# Mutating a minibinder against a Salmonella DeoR family regulator

The target is a DeoR family transcriptional regulator from Salmonella.

Target sequence: MADYLTTTSIIHRATTRLLQHVDNLVARAARIDLFLYKSGRLSRLSGRQVTLLNITLAEPGKKYSTAGVAEALGVSDNTARNDLRTLARENLLTEISENDLKTVFKVSWDLN

Starting minibinder: MTAEQERRILKRIARLYKLYVRKFLSKKADIVDEFKENKGMTFEEYIEKLREAGRELVAQFREEAIEIAKEELA

A model of the two together, with the target as the first chain:
């Protein structure tokens, strides 16, 4: 009896957290993807690259490594690097060389 | 339920949560590409497709979390 109530609470809290997370991503898409659509950038970006930008704008001060992006998106390091450099080319991220072997990216604009 | 069982359930559900966030991000990317290529889809329809995909994935997550709990308590 107590085990059922405890596990029900655990599952409910985790499910609610995921729902809120997804709803926040949809709300962010409604702003960001509309901006990209109206500014003509959407045609030059893949769906994965648009999604990556959405993630970065959730934490604008955060620096993103190739490995971190590859893990978050479930893609290869090369794919993640190419996506990040595409966004930097569009002036949506800034590429920062921290040393000869390490490059990170951060958001270079906001939606006001 | 023992403290050990609870810890294993929480750990597996946390892992499942991360998987489902990634599943949604992948689905979003696909829906963006569909929107870009389908001239008949409005932006509002695109957003509704994202919302629907999110709800479906959350429901699937819940069902898998229930199965995890059943397995650990068996």

All structures and binding effects here were computed, not measured.

## 1. Arg62→His

The Arg62→His variant's predicted affinity for the target was maintained. In the binder's second helix, histidine kept arginine's packing against target Thr15 and added a hydrogen bond to it. That brought no clear benefit, so the starting design remained the parent, the best design so far.

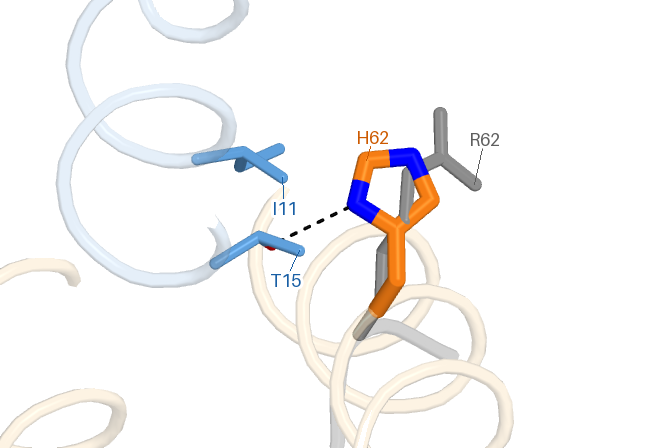
Arg62→His near target Ile11 and Thr15, with the old side chain gray, the new one orange and target residues blue. In every panel, a dashed line is a polar contact in that particular model; the description keeps to bonds found in a majority of the models.

## 2. Arg51→His

Arg51→His was classed as neutral for predicted affinity. Histidine packed against target Val26, which arginine had only grazed, but binder Ile47 lost touch with target Ala29. The parent stayed.

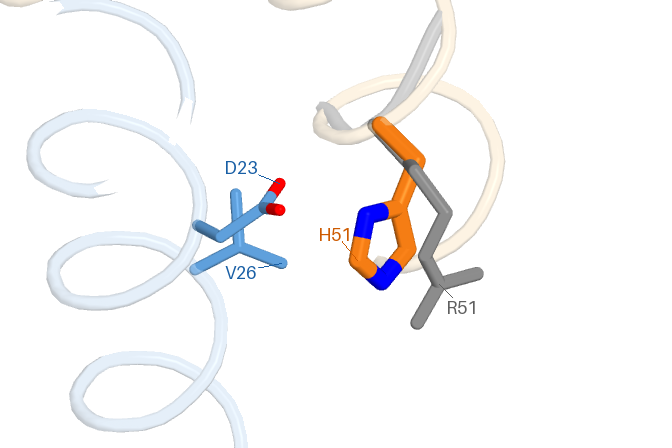
Arg51→His near target Asp23 and Val26.

## 3. Met1→Val + Tyr17→Phe + Phe43→Leu + Ala65→Lys

This candidate was expected to bind far less avidly than the parent, and could not be placed reliably on the target. Phenylalanine lacks the hydroxyl that linked binder Tyr17 to target His21, while lysine put a long, charged chain where alanine had met target Ile11. Positions 1 and 43 also shrank, so no single cause stood out.

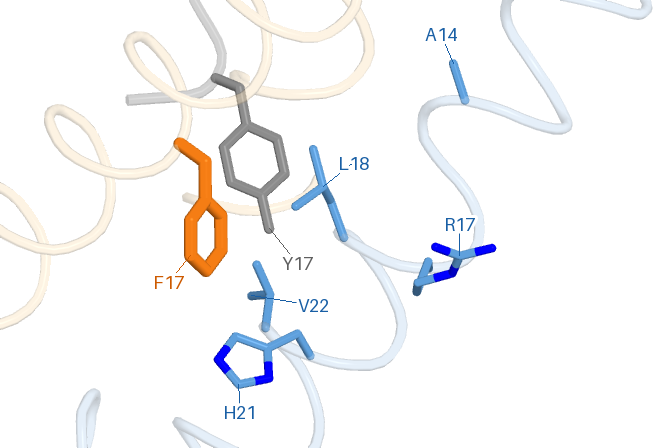
Tyr17→Phe near target Arg17, Leu18 and His21.

## 4. Tyr20→Asp

Tyr20→Asp appeared to have no effect on modelled binding. Both residues only brushed target Leu18 from the binder's first helix, which probably explains why such different chemistry was tolerated. The mutation was not kept.

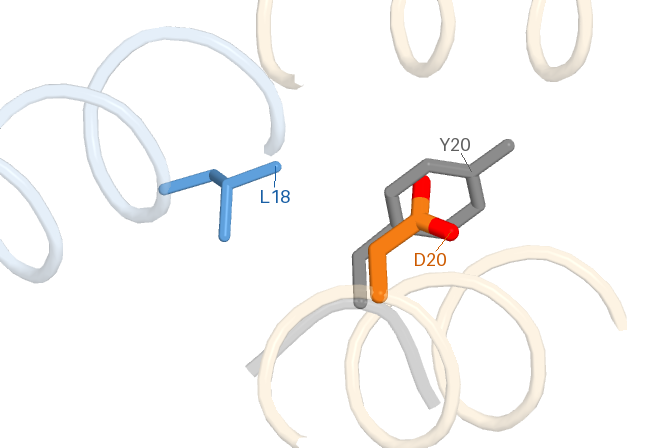
Tyr20→Asp beside target Leu18.

## 5. Leu10→Met

With Leu10→Met in the sequence, predicted affinity was essentially unchanged. One greasy side chain replaced another against target Ile10, and the parent stayed.

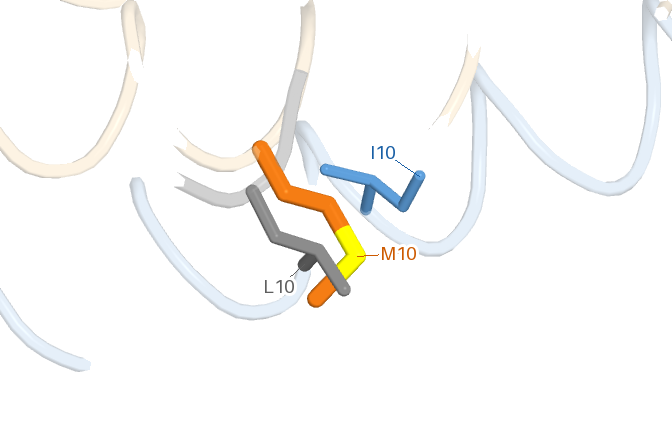
Leu10→Met beside target Ile10.

## 6. Val21→Ile

The Val21→Ile variant's computed affinity held steady. The extra carbon reached target Leu18 while contact with target His21 remained, but that was not enough to displace the parent.

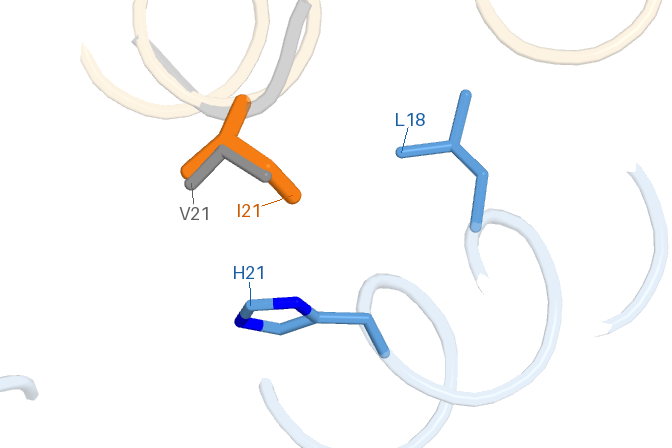
Val21→Ile near target Leu18 and His21.

## 7. Lys36→Asn + Ile47→Ala + Ala65→Gly + Ile66→Met

This combination was classed as reducing predicted affinity. Asn36 hydrogen-bonded to the target backbone at Leu42 and Leu45 but gave up lysine's packing on target Leu42 and Ser43. Ala47 no longer reached target Ala29 and Ala30, and Gly65 hardly met target Ile11, although Met66 still did. Thinner packing, along with helix-loosening glycine, was a plausible cause.

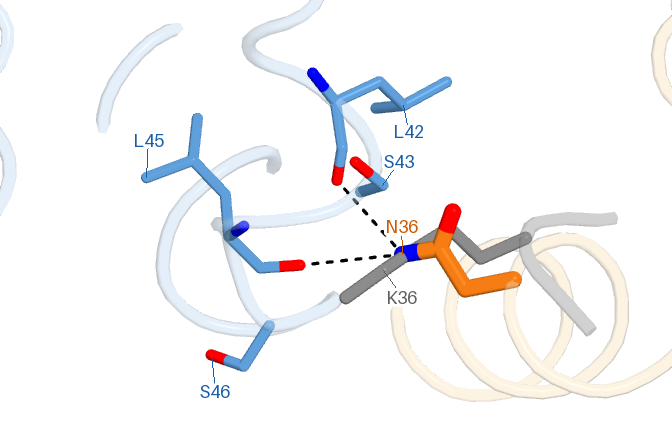
Lys36→Asn near target Leu42, Ser43 and Leu45.

## 8. Leu16→Ala + Val32→Thr + Lys39→Pro + Arg62→His

This mutant was expected to bind more avidly than the parent, and it became the new parent. Thr32, similar in shape to valine, still packed on target Gly47 and Val50, and His62 again hydrogen-bonded to target Thr15. Elsewhere, binder Lys28 gained a hydrogen bond to target Thr51, and binder Leu25 met the target's own Leu25.

Positions 16 and 39 had no steady target contact before or after, though proline may have stiffened the loop between the binder's helices. Arg62→His had been neutral alone, and none of the four could be given the credit.

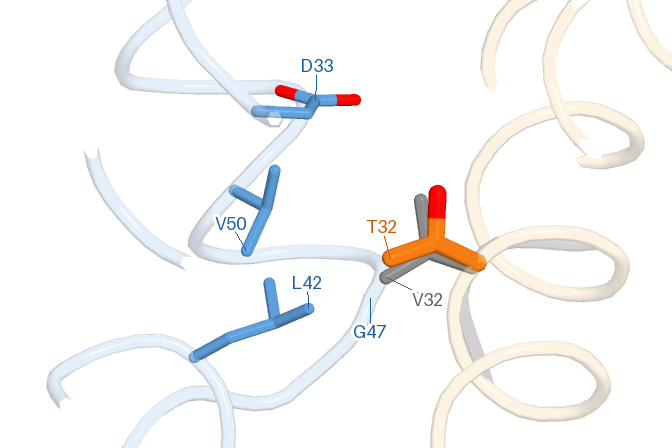
Val32→Thr near target Gly47 and Val50.

## 9. Leu10→Lys + Lys28→Gln + Leu50→Ile + His62→Arg

These mutations appeared to impair modelled binding. Gln28 lost lysine's salt bridge to target Asp33 and hydrogen bond to target Thr51, leaving only glancing contacts. Lys10 sat near the like-charged target Arg13, Arg62 gave up the hydrogen bond to target Thr15, and Ile50 kept the contact with target Val26. Poor engagement at position 28 may have contributed, but it was not tested alone.

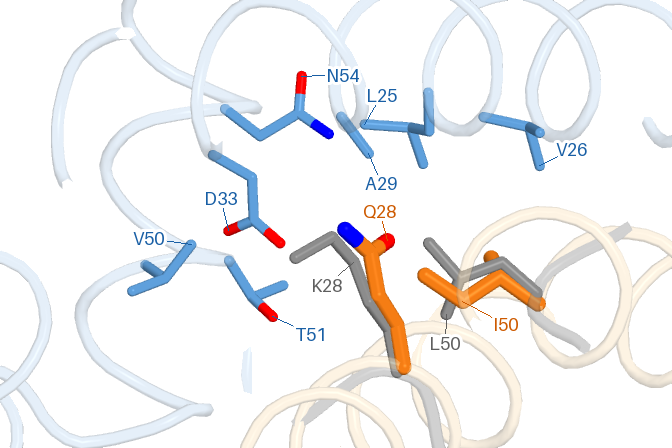
Lys28→Gln and Leu50→Ile near target Val26, Asp33 and Thr51.

## 10. Phe61→Tyr

Once Phe61→Tyr was in place, predicted affinity was about the same. Either ring covered target Ala14, Thr15 and Leu18, and the added hydroxyl found no partner on the target. The parent kept phenylalanine.

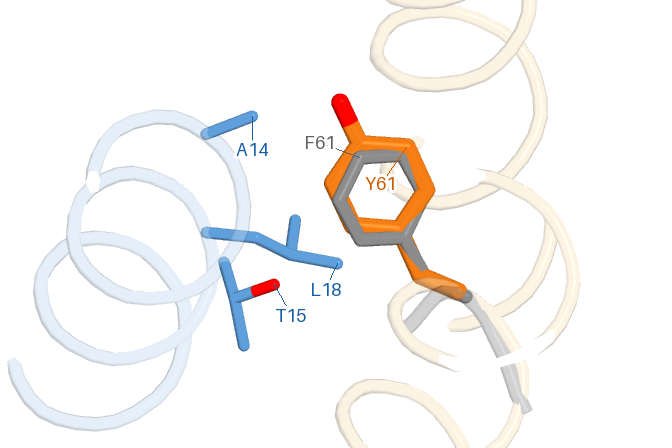
Phe61→Tyr against target Ala14, Thr15 and Leu18.

## 11. Lys28→Leu

The Lys28→Leu variant's predicted affinity increased, making it the new parent. Leucine gave up both the salt bridge to target Asp33 and the hydrogen bond to target Thr51, yet still packed on Thr51. The backbone of neighboring binder Ala29 now hydrogen-bonded to that threonine, and binder Phe24 reached target Val26, although binder Phe35 lost its contacts.

A compact nonpolar side chain may suit this spot because it packs without the cost of pulling a charge out of water. That would also fit the earlier candidate containing polar Gln28, which had neither the salt bridge nor firm packing.

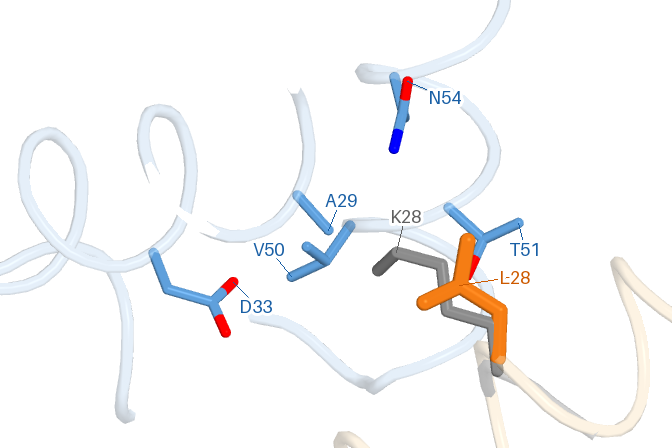
Lys28→Leu near target Asp33, Val50 and Thr51.

## 12. Tyr46→Glu

Tyr46→Glu was classed as affinity-neutral in the predictions and was not kept. It replaced a hydrogen bond to target Asp33 with a nearby like charge, which would normally be unfavorable. Binder Phe35 regained contact with target Leu42, but the contacts did not clearly explain the tolerance.

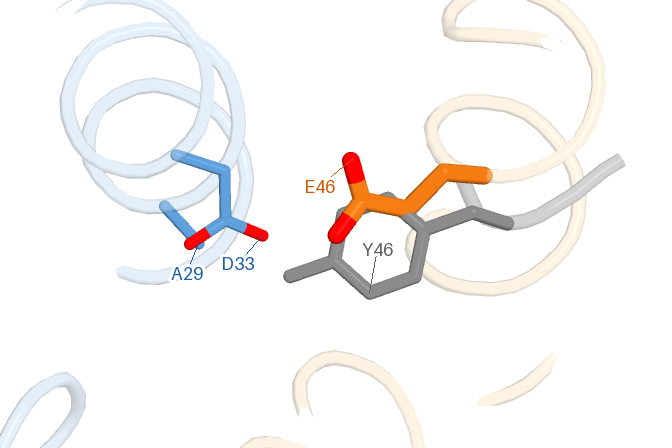
Tyr46→Glu near target Ala29 and Asp33.

## 13. Met1→Phe + Phe24→Tyr + Val58→Ser + Ile66→Arg

This candidate was expected to bind much less avidly than the parent. Phe1 lost contact with target Thr6, Tyr24 with target Val26 and Ser58 with target Leu18, while Arg66 brought a charge against target Ile11. Binder Tyr17 also lost its hydrogen bond to target His21. Three of the mutations added polarity against greasy surface, a likely shared cost.

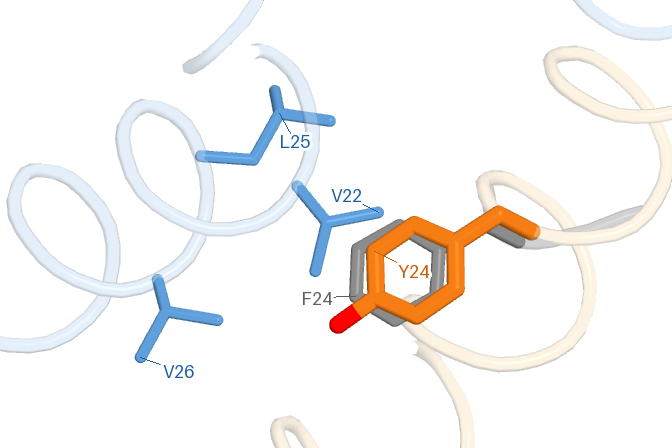
Phe24→Tyr near target Val22, Leu25 and Val26.

## 14. Leu10→Trp

Leu10→Trp appeared to leave modelled binding as it was. The large ring kept the contact with target Ile10 and extended to target Arg13, suggesting spare room but little reward for filling it. Leucine stayed.

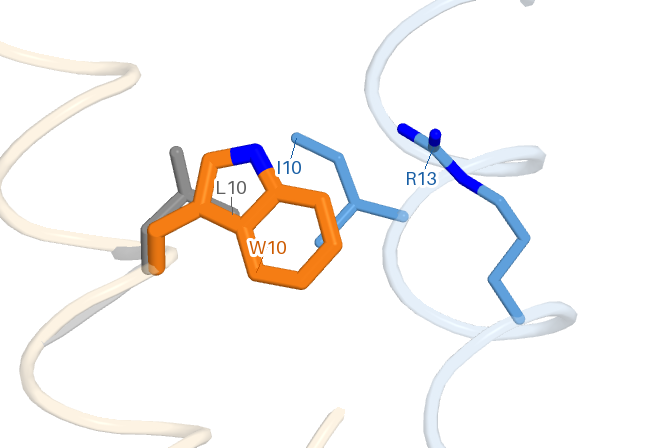
Leu10→Trp near target Ile10 and Arg13.

## 15. Glu6→Asp + Tyr20→Pro + Asp33→Asn + Ile66→Pro

With these mutations in the sequence, predicted affinity was far lower. Asn33 preserved the hydrogen bond to the backbone of target Gly47, Asp6 packed on target Ile10, and Pro66 still touched target Ile11. However, each helix now carried a proline, which cannot donate a helical backbone hydrogen bond, and binder Met1 came away from the target. Distorted helices seemed a likelier cause than Pro20 losing its faint contact with target Leu18.

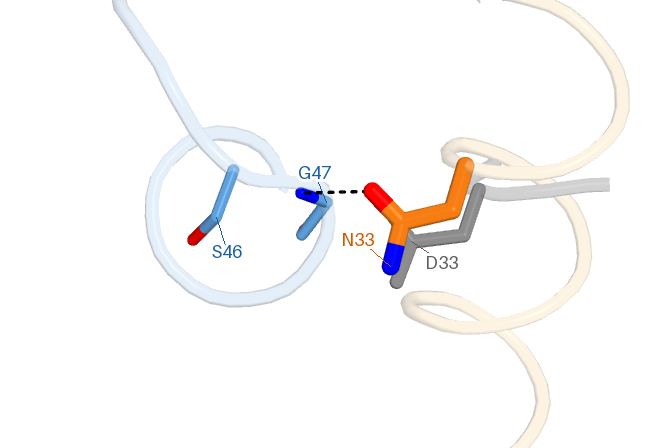
Binder Asp33→Asn near target Ser46 and Gly47.

## 16. Tyr20→Trp

The Tyr20→Trp variant's predicted affinity was maintained, and the parent stayed. Like tyrosine and aspartate, tryptophan only skimmed target Leu18. This supported the idea that any harm from Pro20 had come through the backbone.

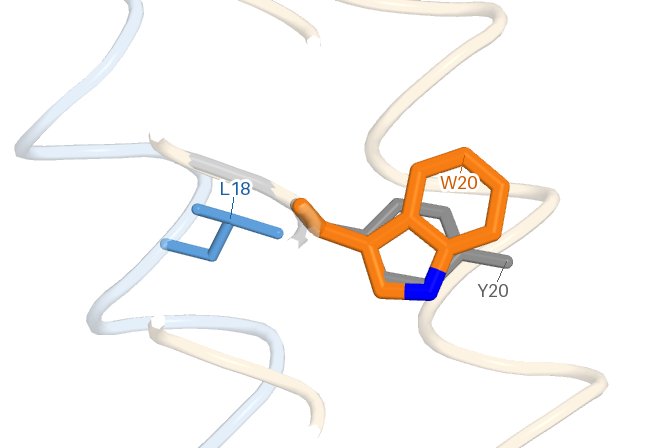
Tyr20→Trp beside target Leu18.

## 17. Ile9→Ser + Tyr46→Ser + Arg51→Glu + Phe61→Glu

This set was classed as strongly reducing predicted affinity, and the binder shifted on the target. Glu61 lost all of phenylalanine's packing on target Ala14, Thr15 and Leu18, and Ser46 no longer reached target Asp33. Positions 9 and 51 remained marginal contacts. Since position 46 had already tolerated losing its tyrosine, swapping the ring at 61 for a charge was the leading suspect, though unproven.

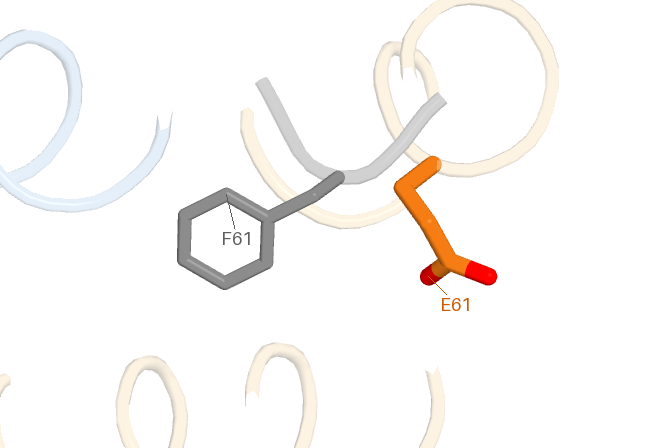
Phe61→Glu with the parent laid onto the new pose, and no target residue close enough to draw.

## 18. Leu10→Lys + Arg22→Ile + Leu25→Arg + Arg51→His

This mutant was expected to bind about as well as the parent and was not kept. Ile22 lost arginine's hydrogen bond to the backbone of target Glu71. Arg25 perhaps compensated by bonding to the backbone of target Ala72 while still packing on target Thr51 and Ile55. Lys10 and His51 packed on target Ile10 and Val26, respectively. Binder Tyr17 lost its hydrogen bond to target His21, suggesting that this bond was not indispensable.

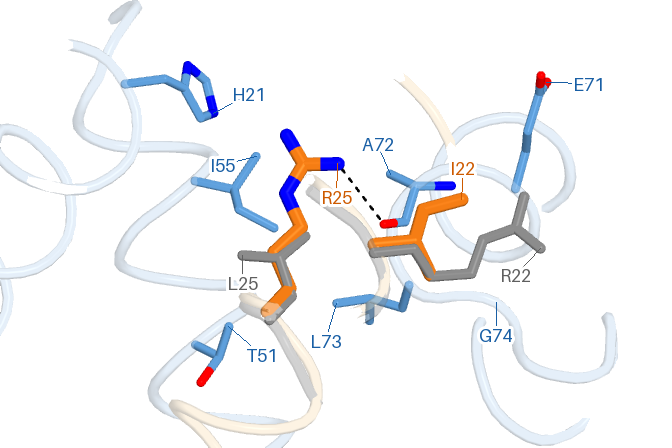
Leu25→Arg and Arg22→Ile near target Thr51, Ile55, Glu71 and Ala72.

## 19. Tyr17→Phe + Lys36→Glu + Leu50→Met + Phe61→Val

These mutations appeared to impair modelled binding severely, leaving no trustworthy pose. They removed the hydroxyl at 17, reversed the charge beside the target backbone at Leu42 and Leu45, altered the side chain facing target Val26, and shrank the cover over target Leu18. Both candidates containing Phe17 lost a reliable pose, but each carried three other mutations.

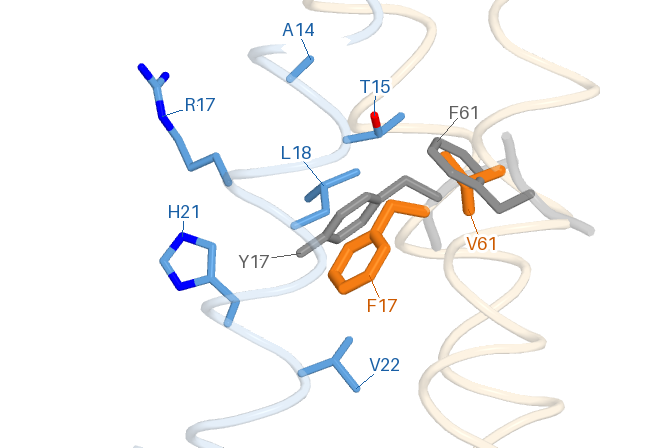
Tyr17→Phe and Phe61→Val near target Ala14, Thr15, Leu18 and His21.

## What this target wants

The best design was candidate 11, carrying Leu16→Ala + Lys28→Leu + Val32→Thr + Lys39→Pro + Arg62→His. It had a confidently modelled interface and was predicted to bind far better than the start.

Final minibinder: MTAEQERRILKRIARAYKLYVRKFLSKLADITDEFKENPGMTFEEYIEKLREAGRELVAQFHEEAIEIAKEELA

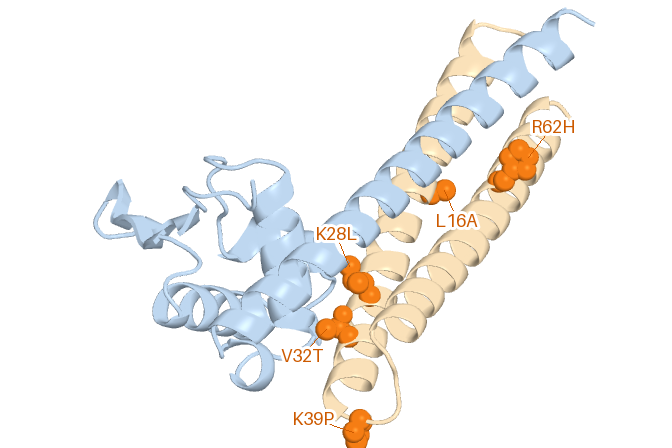
The final complex, with the target pale blue, the binder pale orange and the mutated side chains as orange spheres.

The predictions favored two intact helices presenting largely nonpolar faces to the target. On the first, Phe24 covered target Val22, Leu25 and Val26, and Tyr17 lay against target Arg17, Leu18 and His21. Leucine at 28, beside target Thr51, was the only mutation to improve predicted binding alone. On the second helix, the favored pattern was an aromatic ring at 61 over target Ala14, Thr15 and Leu18, with nonpolar residues at 47, 50, 58, 65 and 66 along the target's surface from Ala30 to Ile11.

Binder Arg22, Asp33 and Lys36 supplied hydrogen bonds to the target backbone, a job for polar side chains. Positions 10, 20, 46 and 51 tolerated substitution, and extra contacts alone did not ensure a gain. The predictions argued against prolines or glycine within the helices, and against shrinking or adding charge to the nonpolar contacts, though these warnings all rested on candidates with several mutations at once.